The target is a GGDEF domain-containing protein from Melaminivora jejuensis.

Target sequence: MALSRRHGIPLALVAIDIDHFKAINDTHGHLVGDQVLRAFADTCRQALRSTDLCARTGGEEFCVLLPATDLGGARTMAERIRDQVTRLRLDAQTDAAAELRVSASFGLACSSERTPVFDALFSHADQALYAAKRAGRNRVAAWEELLRPPSE

Starting minibinder sequence: MKKIVIEVSNKDGDVIYLEKKGDYVYIYDEDGNILEKIETKLDLFELLIKFVPAIIKAKAYKGKKVKPSKKYKEDIKELKKKLKENQ

Structure prediction before any mutation:
Amino acid sequence: MALSRRHGIPLALVAIDIDHFKAINDTHGHLVGDQVLRAFADTCRQALRSTDLCARTGGEEFCVLLPATDLGGARTMAERIRDQVTRLRLDAQTDAAAELRVSASFGLACSSERTPVFDALFSHADQALYAAKRAGRNRVAAWEELLRPPSE
Amino acid sequence: MKKIVIEVSNKDGDVIYLEKKGDYVYIYDEDGNILEKIETKLDLFELLIKFVPAIIKAKAYKGKKVKPSKKYKEDIKELKKKLKENQ
Repeated sequence: MALSRRHGIPLALVAIDIDHFKAINDTHGHLVGDQVLRAFADTCRQALRSTDLCARTGGEEFCVLLPATDLGGARTMAERIRDQVTRLRLDAQTDAAAELRVSASFGLACSSERTPVFDALFSHADQALYAAKRAGRNRVAAWEELLRPPSE
Repeated sequence: MKKIVIEVSNKDGDVIYLEKKGDYVYIYDEDGNILEKIETKLDLFELLIKFVPAIIKAKAYKGKKVKPSKKYKEDIKELKKKLKENQ
């Protein structure tokens, strides 16, 4: 794609990871883990617009592709999903007295009109996701807000 | 840089799978039937952005449009034909 060609339409990518998913499987078994994955995927899908896509990119890794969406719109969407995930109440089959609570971490990146490199977009969102996890999980981080230190 | 499968869904719950195998990407429906096989140097995310929206929109159109009949079969074959001819 030529750099001189203008699209004018931003694209956002939200990389998502379910917090502590290994522990959910270890404690409650893979059947519960699968139920968590389905409920999570449904939550993400219900938040989508008709032009948006949800992709599962790993065992507990998801991303949301948001055409025509800038950083602010992506953050609003990600925060809505994050909140809805924390409200999920799932049946914990191995411990009927304990309710299962789930959260997720989110990394955002938006494309640049100047250099819309798709591999870089996912890499940037993934780096922001890693920062969200290091900051304590259950939160949204944006690559653009993790900008390099000031030049001075 | 993962050569693994990704699962893609839209708001309406339509699902497809993309699998990268060498110079090919395979697109499957949720039952595992091969919808398309694409020879491409693009990675899965480039394909996700460039082609998957059209493929999923075509499925959503059939599901929403009410007319079940043979048109859906022809639309799918035409979509697959266009994807194969994309190079």

All structures and binding outcomes here come from computational prediction rather than measurement.

How does the starting binder fare with N10->V, F45->I and L48->H?

Prediction: Predicted affinity falls sharply, so the start remains the parent sequence. In the parent's first helix, F45 rests against target T57 and F122, and L48 against target L65, while strand residue N10 only grazes the target. The new design cannot be placed reliably. Shrinking one hydrophobic side chain and making another polar may weaken the helix's grip, but no substitution is isolated.

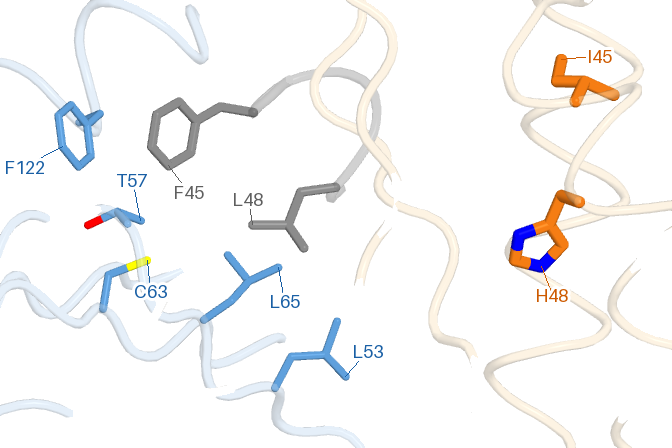
F45->I and L48->H are overlaid on the parent's pose near target T57, L65 and F122, with old side chains gray, new ones orange and target residues blue. Only one of the repeated predictions is pictured each time, with dashes for its possible hydrogen bonds; a bond that most other predictions lack is treated as absent in the text.

What do E7->F, D43->H and F45->S do to the binder?

Prediction: The combination is predicted to be very damaging, and the parent stands. Binder E7 originally forms a backbone hydrogen bond with target R56, and loop residue D43 lies near the like-charged target D119. No dependable binding mode emerges. Any relief from removing that charge may be outweighed by serine's inability to cover target F122.

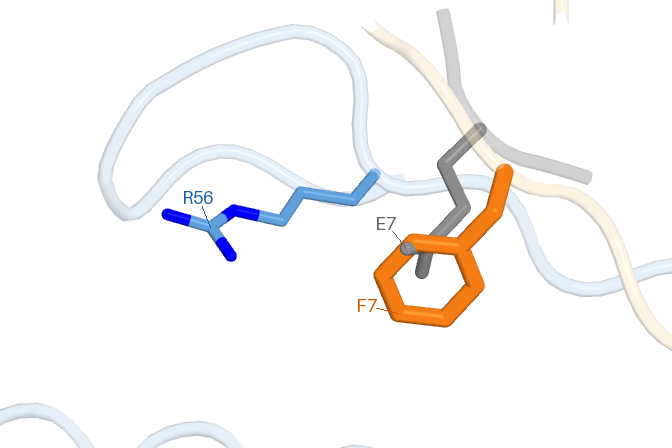
E7->F is shown beside target R56.

What happens with P53->E alone in the binder's first helix?

Prediction: Predicted affinity drops steeply, and the substitution is discarded. The proline lies against target L53, whereas the glutamate finds no lasting partner, and binder V52 picks up target P67. A charged group probably suits this hydrophobic spot poorly, and proline's effect on the helix shape may also matter.

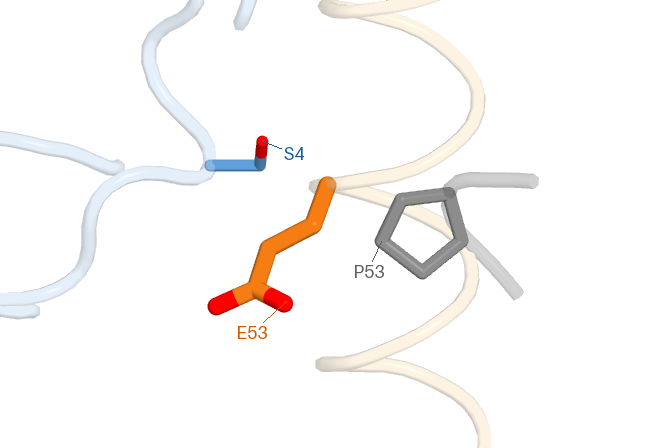
P53->E is shown near target S4, with the old binder overlaid on the new pose.

How does a design with E7->D, K11->F and F45->L compare with the parent?

Prediction: These substitutions are predicted to be highly harmful and are not kept. In the parent, loop residue K11 hydrogen-bonds to the backbone of target Q46 and L48 and lies along target L48 and R49. The design's placement is uncertain. Phenylalanine cannot donate hydrogen bonds as lysine's amino group does, a plausible cost, though the strand and helix change too.

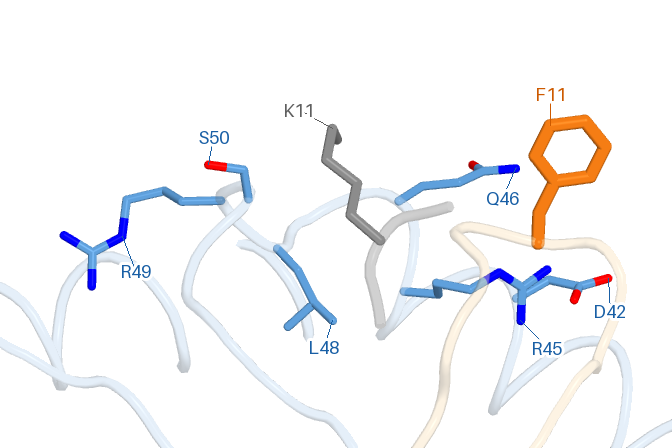
K11->F is overlaid on the parent's pose near target Q46, L48 and R49.

What follows from E7->P, N10->I and K11->E?

Prediction: A large fall in predicted affinity leaves the parent in place. The binder's first strand normally pairs with the target's, including the link from binder E7 to target R56, but this design has no trustworthy pose. Proline lacks the backbone NH used in strand pairing, and glutamate at position 11 cannot donate to backbone carbonyls. Either could contribute.

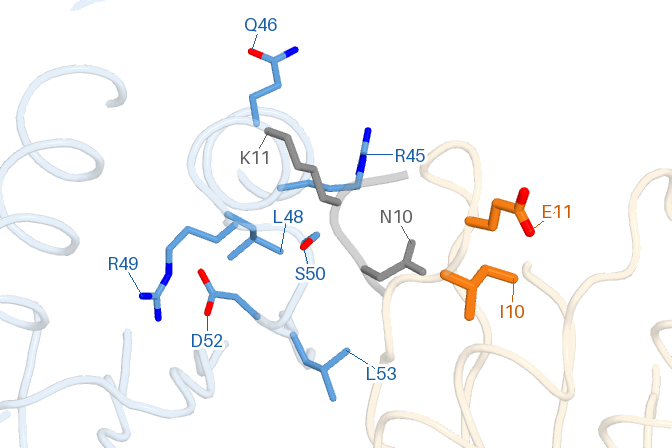
K11->E and N10->I are overlaid on the parent's pose near target Q46, L48, R49 and D52.

How does the binder respond to V8->I, N10->L and K82->L?

Prediction: The set is predicted to be severely damaging and is dropped. In the parent, V8 touches target L53, N10 brushes target R45, L48, D52 and L53, and K82 in the second helix has no regular partner. The design cannot be docked with confidence. Extra bulk on the strand might crowd the interface, but the contacts do not settle the cause.

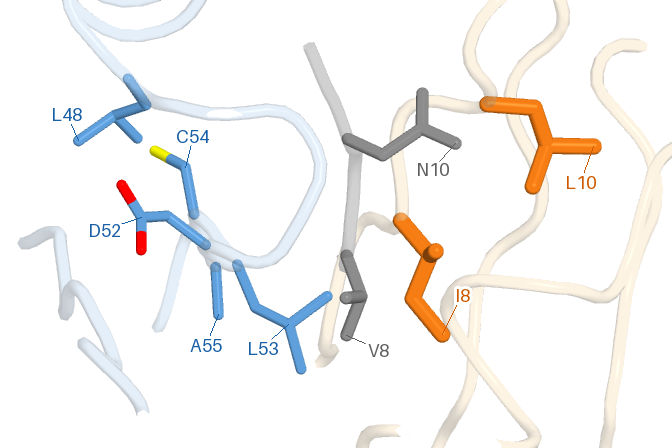
V8->I and N10->L are shown near target L48, D52 and L53.

What is the effect of K11->Y, E46->L and L48->V?

Prediction: Predicted affinity is far lower, so the parent is retained. These substitutions replace the binder lysine that bonds to the target's loop, the glutamate that leans on target F118, and the leucine that meets target L65. The resulting pose is unreliable. Tyrosine may be a poor geometric substitute for flexible lysine, and valine has less reach than leucine.

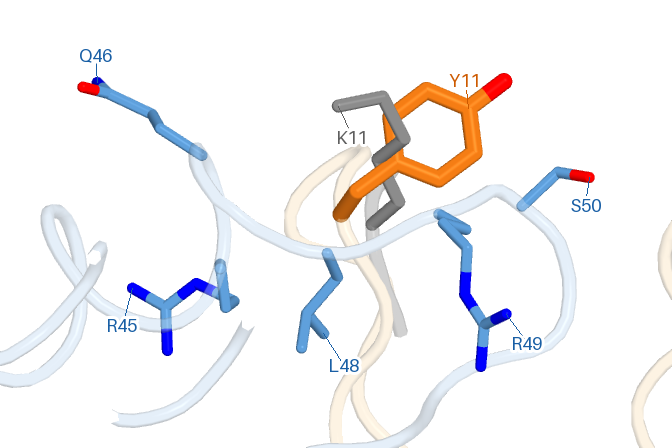
K11->Y is shown near target Q46, L48 and R49.

How do S9->P, E46->Q and P53->W affect the binder?

Prediction: Together they are predicted to be very harmful, and none is carried forward. The parent's S9 makes a backbone hydrogen bond with target C54, while its E46 and P53 touch target F118 and L53, respectively. No clear binding mode remains. Proline could interrupt the strand pairing, and tryptophan may be too large for position 53.

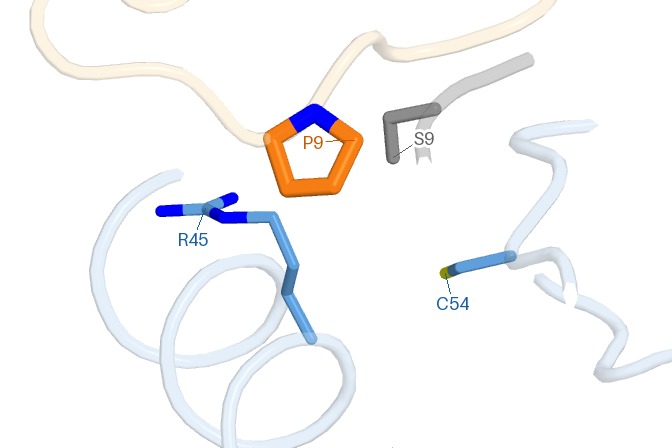
S9->P is overlaid on the parent's pose beside target R45 and C54.

What comes of E46->Y, I49->K and K62->F?

Prediction: Predicted affinity falls a long way, and the parent is unchanged. Binder I49 sits among target L11, L65 and F118; lysine keeps L11 and F118 but loses L65. Y46 only skims target F118, and loop position 62 stays out of contact. Binder F45 gains target F118, and binder K84 forms a salt bridge with target D34. These gains probably cannot offset a charge in a hydrophobic patch.

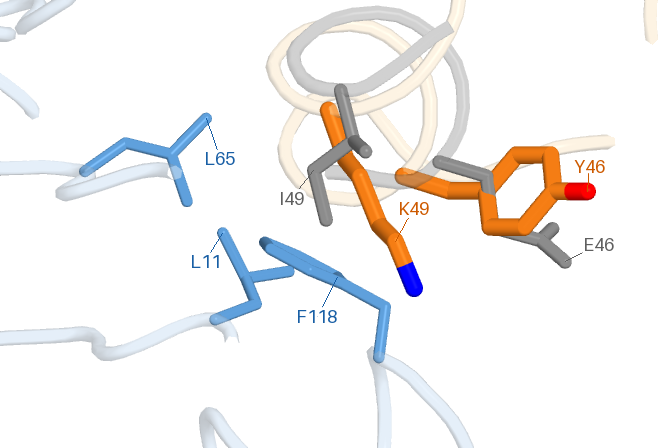
I49->K and E46->Y are shown with target L11, L65 and F118.

How does the binder fare with K2->R, E7->P and K11->Q?

Prediction: This design is predicted to be strongly damaging to binding and is set aside. Binder K2 has no stable target contact to lose, but E7 and K11 both hydrogen-bond to the target's backbone in the parent. The design's position is unresolved. Proline again threatens strand pairing, and glutamine, although a donor, is shorter than lysine and uncharged.

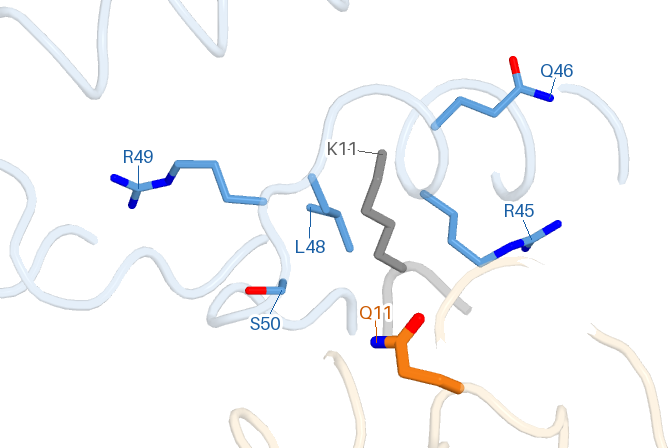
K11->Q is overlaid on the parent's pose near target Q46, L48 and R49.

What do E7->Y, N10->A and F45->W bring?

Prediction: Predicted affinity declines sharply, so the parent stays. The parent's strand link to target R56 and its F45 contacts with target T57 and F122 cannot be followed into this design, whose pose is doubtful. Tryptophan may overfill the space at position 45, but the strand substitutions could equally be responsible.

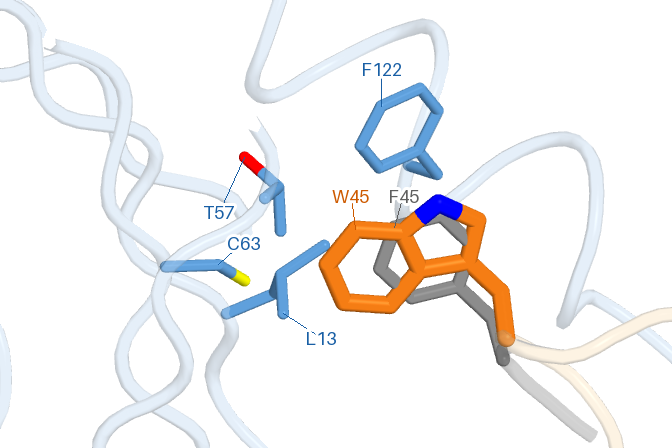
F45->W is shown near target T57, C63 and F122.

What happens when the binder takes S9->I, P53->R and I56->A?

Prediction: The substitutions are predicted to be harmful and are not adopted. Binder I9 preserves the backbone bond with target C54 and adds contact with target R45. The pose shifts, however, and both helix positions leave target L53: R53 meets target F118, and A56 meets target P67 and A68. Binder V52, I55 and K57 also find new partners. Losing hydrophobic cover over target L53 may let the helix slide.

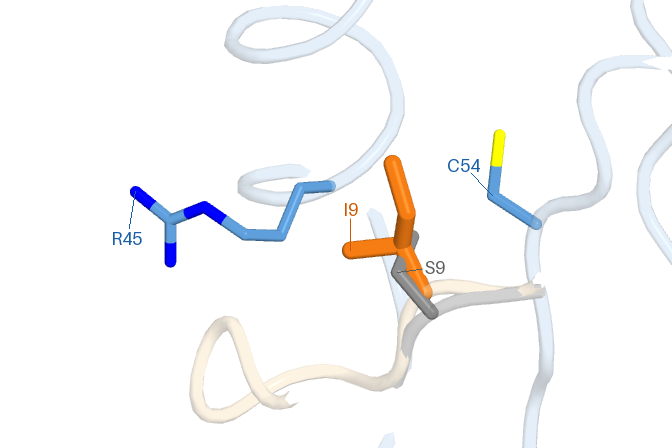
S9->I is shown with target R45 and C54.

How does a design with S9->Q, D43->W and I49->L compare?

Prediction: It shows a steep loss of predicted affinity, and the parent holds. In the parent, S9 pairs with target C54, D43 is near target D119, and I49 nestles against target L11, L65 and F118. No credible placement is found for the design. Leucine preserves hydrophobicity but branches differently, so shape may matter, though its effect cannot be separated from the others.

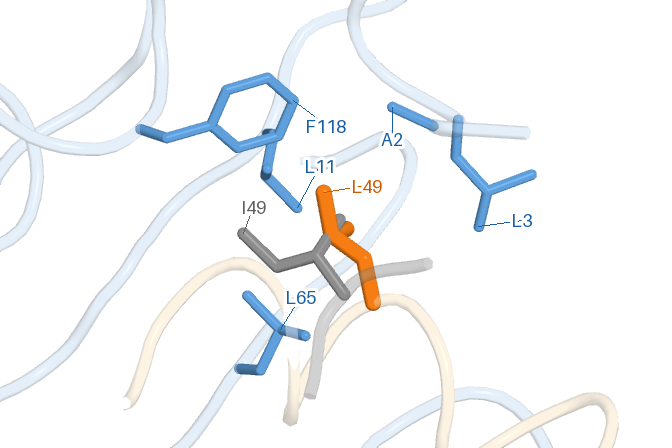
I49->L is shown near target L11, L65 and F118.

What results from E7->L, D43->Q and E46->I?

Prediction: The trio is predicted to be highly damaging and is left behind. It removes acidic binder side chains near target R56, D119 and F118, respectively, and the pose becomes uncertain. The parent's bond from E7 uses the backbone, which leucine could also supply, so the contacts offer no clear explanation.

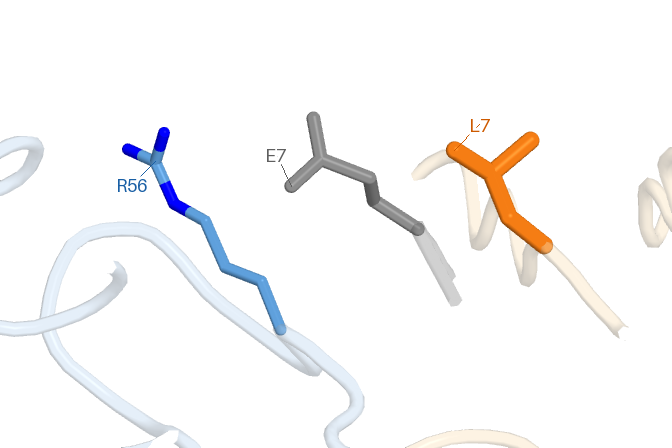
E7->L is overlaid on the parent's pose beside target R56.

What does I55->F alone do in the binder's first helix?

Prediction: Predicted affinity rises, and this design becomes the parent sequence. Neither isoleucine nor phenylalanine makes sustained contact with the target, so direct contacts do not explain the gain. The ring may improve the binder's internal packing and steady the helix that faces the target.

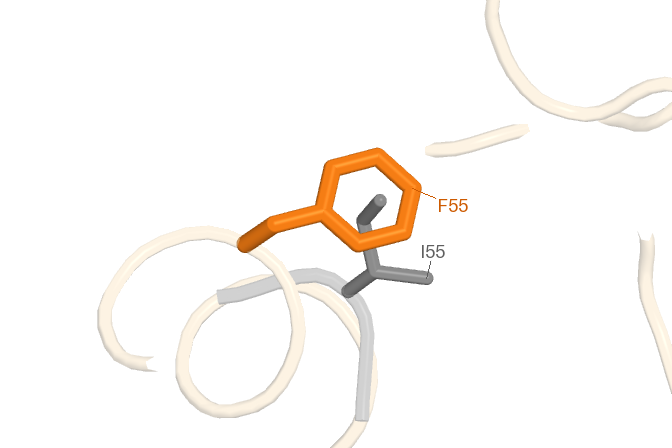
I55->F is shown, with no target residue close enough to draw.

How does this parent respond to L42->F, F45->H and I56->Y?

Prediction: The combination is predicted to be advantageous and joins I55->F in the parent sequence. Loop position 42 remains out of contact. H45 keeps target F122 but gives up target T57, Y56 maintains the contact with target L53, and binder I49 gains target F122. Histidine retains a flat ring of roughly phenylalanine's size, and tyrosine offers a broad face to the target leucine. These may seat the helix better, but no single substitution can be credited.

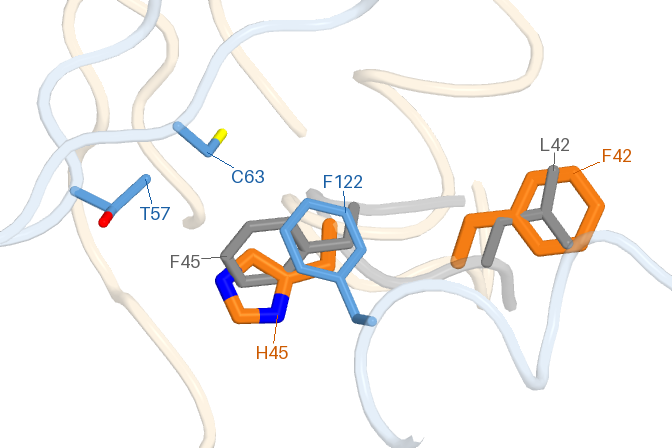
F45->H and L42->F are shown near target T57, C63 and F122.

What is the effect of K82->L alone in the binder's second helix?

Prediction: Predicted affinity falls, so the lysine stays. Neither side chain holds a contact with the target. Elsewhere, binder K3 loses its salt bridge with target E61, along with its hydrogen bond and close contact with target T57. The effect appears indirect, perhaps through a small change in how the binder sits.

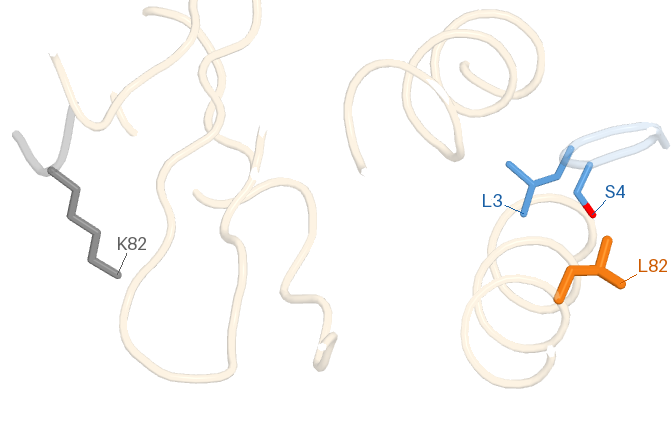
K82->L is shown near target L3 and S4, with the old binder overlaid on the new pose.

How does the binder fare with V8->I, D31->E and P53->F?

Prediction: These substitutions are predicted to be harmful, and the parent is kept. Binder I8 still touches target L53, and loop position 31 stays clear of the target. F53 trades proline's partners, target L53 and L65, for target H7, I9, L11 and F118. Binder L48 and V52 gain target L65, and binder I49 gains target L11 but loses target L121. Binder Y56 also leaves target L53. The large ring may push the helix into a less favorable seat.

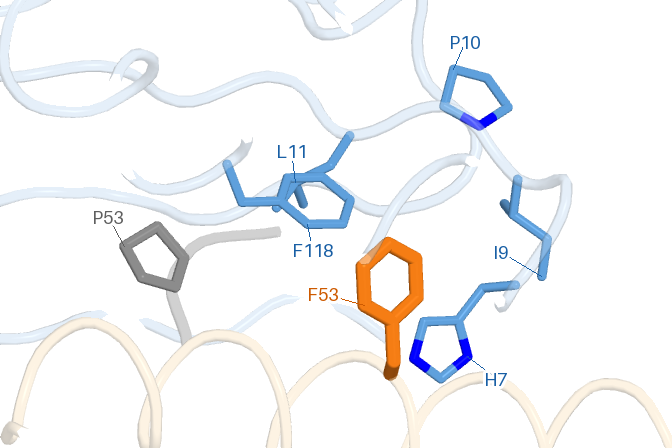
P53->F is shown near target H7, I9, L11 and F118, with the old binder overlaid on the new pose.

The best design overall carries L42->F, F45->H, I55->F and I56->Y. It is predicted to bind far better than the start, with a confidently modelled interface.

Final sequence: MKKIVIEVSNKDGDVIYLEKKGDYVYIYDEDGNILEKIETKFDLHELLIKFVPAFYKAKAYKGKKVKPSKKYKEDIKELKKKLKENQ

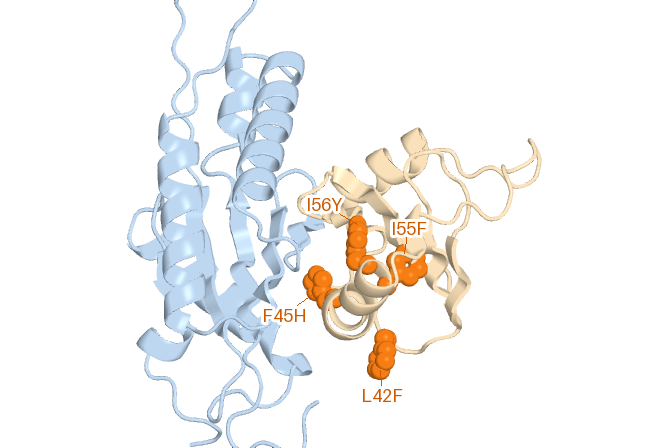
The final complex shows the target in pale blue and the binder in pale orange, with side chains that differ from the start as orange spheres.

The predictions favor a binder strand whose positions 7 and 9 pair with the backbone of target R56 and C54, with hydrophobic I6 and V8 against target T57 and L53. Lysines flank this strand: binder K3 reaches target T57 and E61, and binder K11 bonds to the backbone of target R45, Q46 and L48. Every design replacing E7 or K11 scores far lower in predicted affinity, though always with other substitutions present.

On the binder's first helix, the predictions favor a modest ring at 45 against target F122, and aliphatic L48 and I49 over the surface formed by target A55, F118, L121 and F122. Compact P53 suits target L53 and L65, and tyrosine at 56 also covers target L53. Away from the interface, phenylalanine is favored at 55 and accommodated at 42. In the second helix, binder L83, K84 and N86 meet the target around R56 to G59, and lysine is preferred to leucine at 82. The predictions argue against proline in the pairing strand, charge at 49 or 53, and bulky rings at 53, although among these only glutamate at 53 is tried on its own.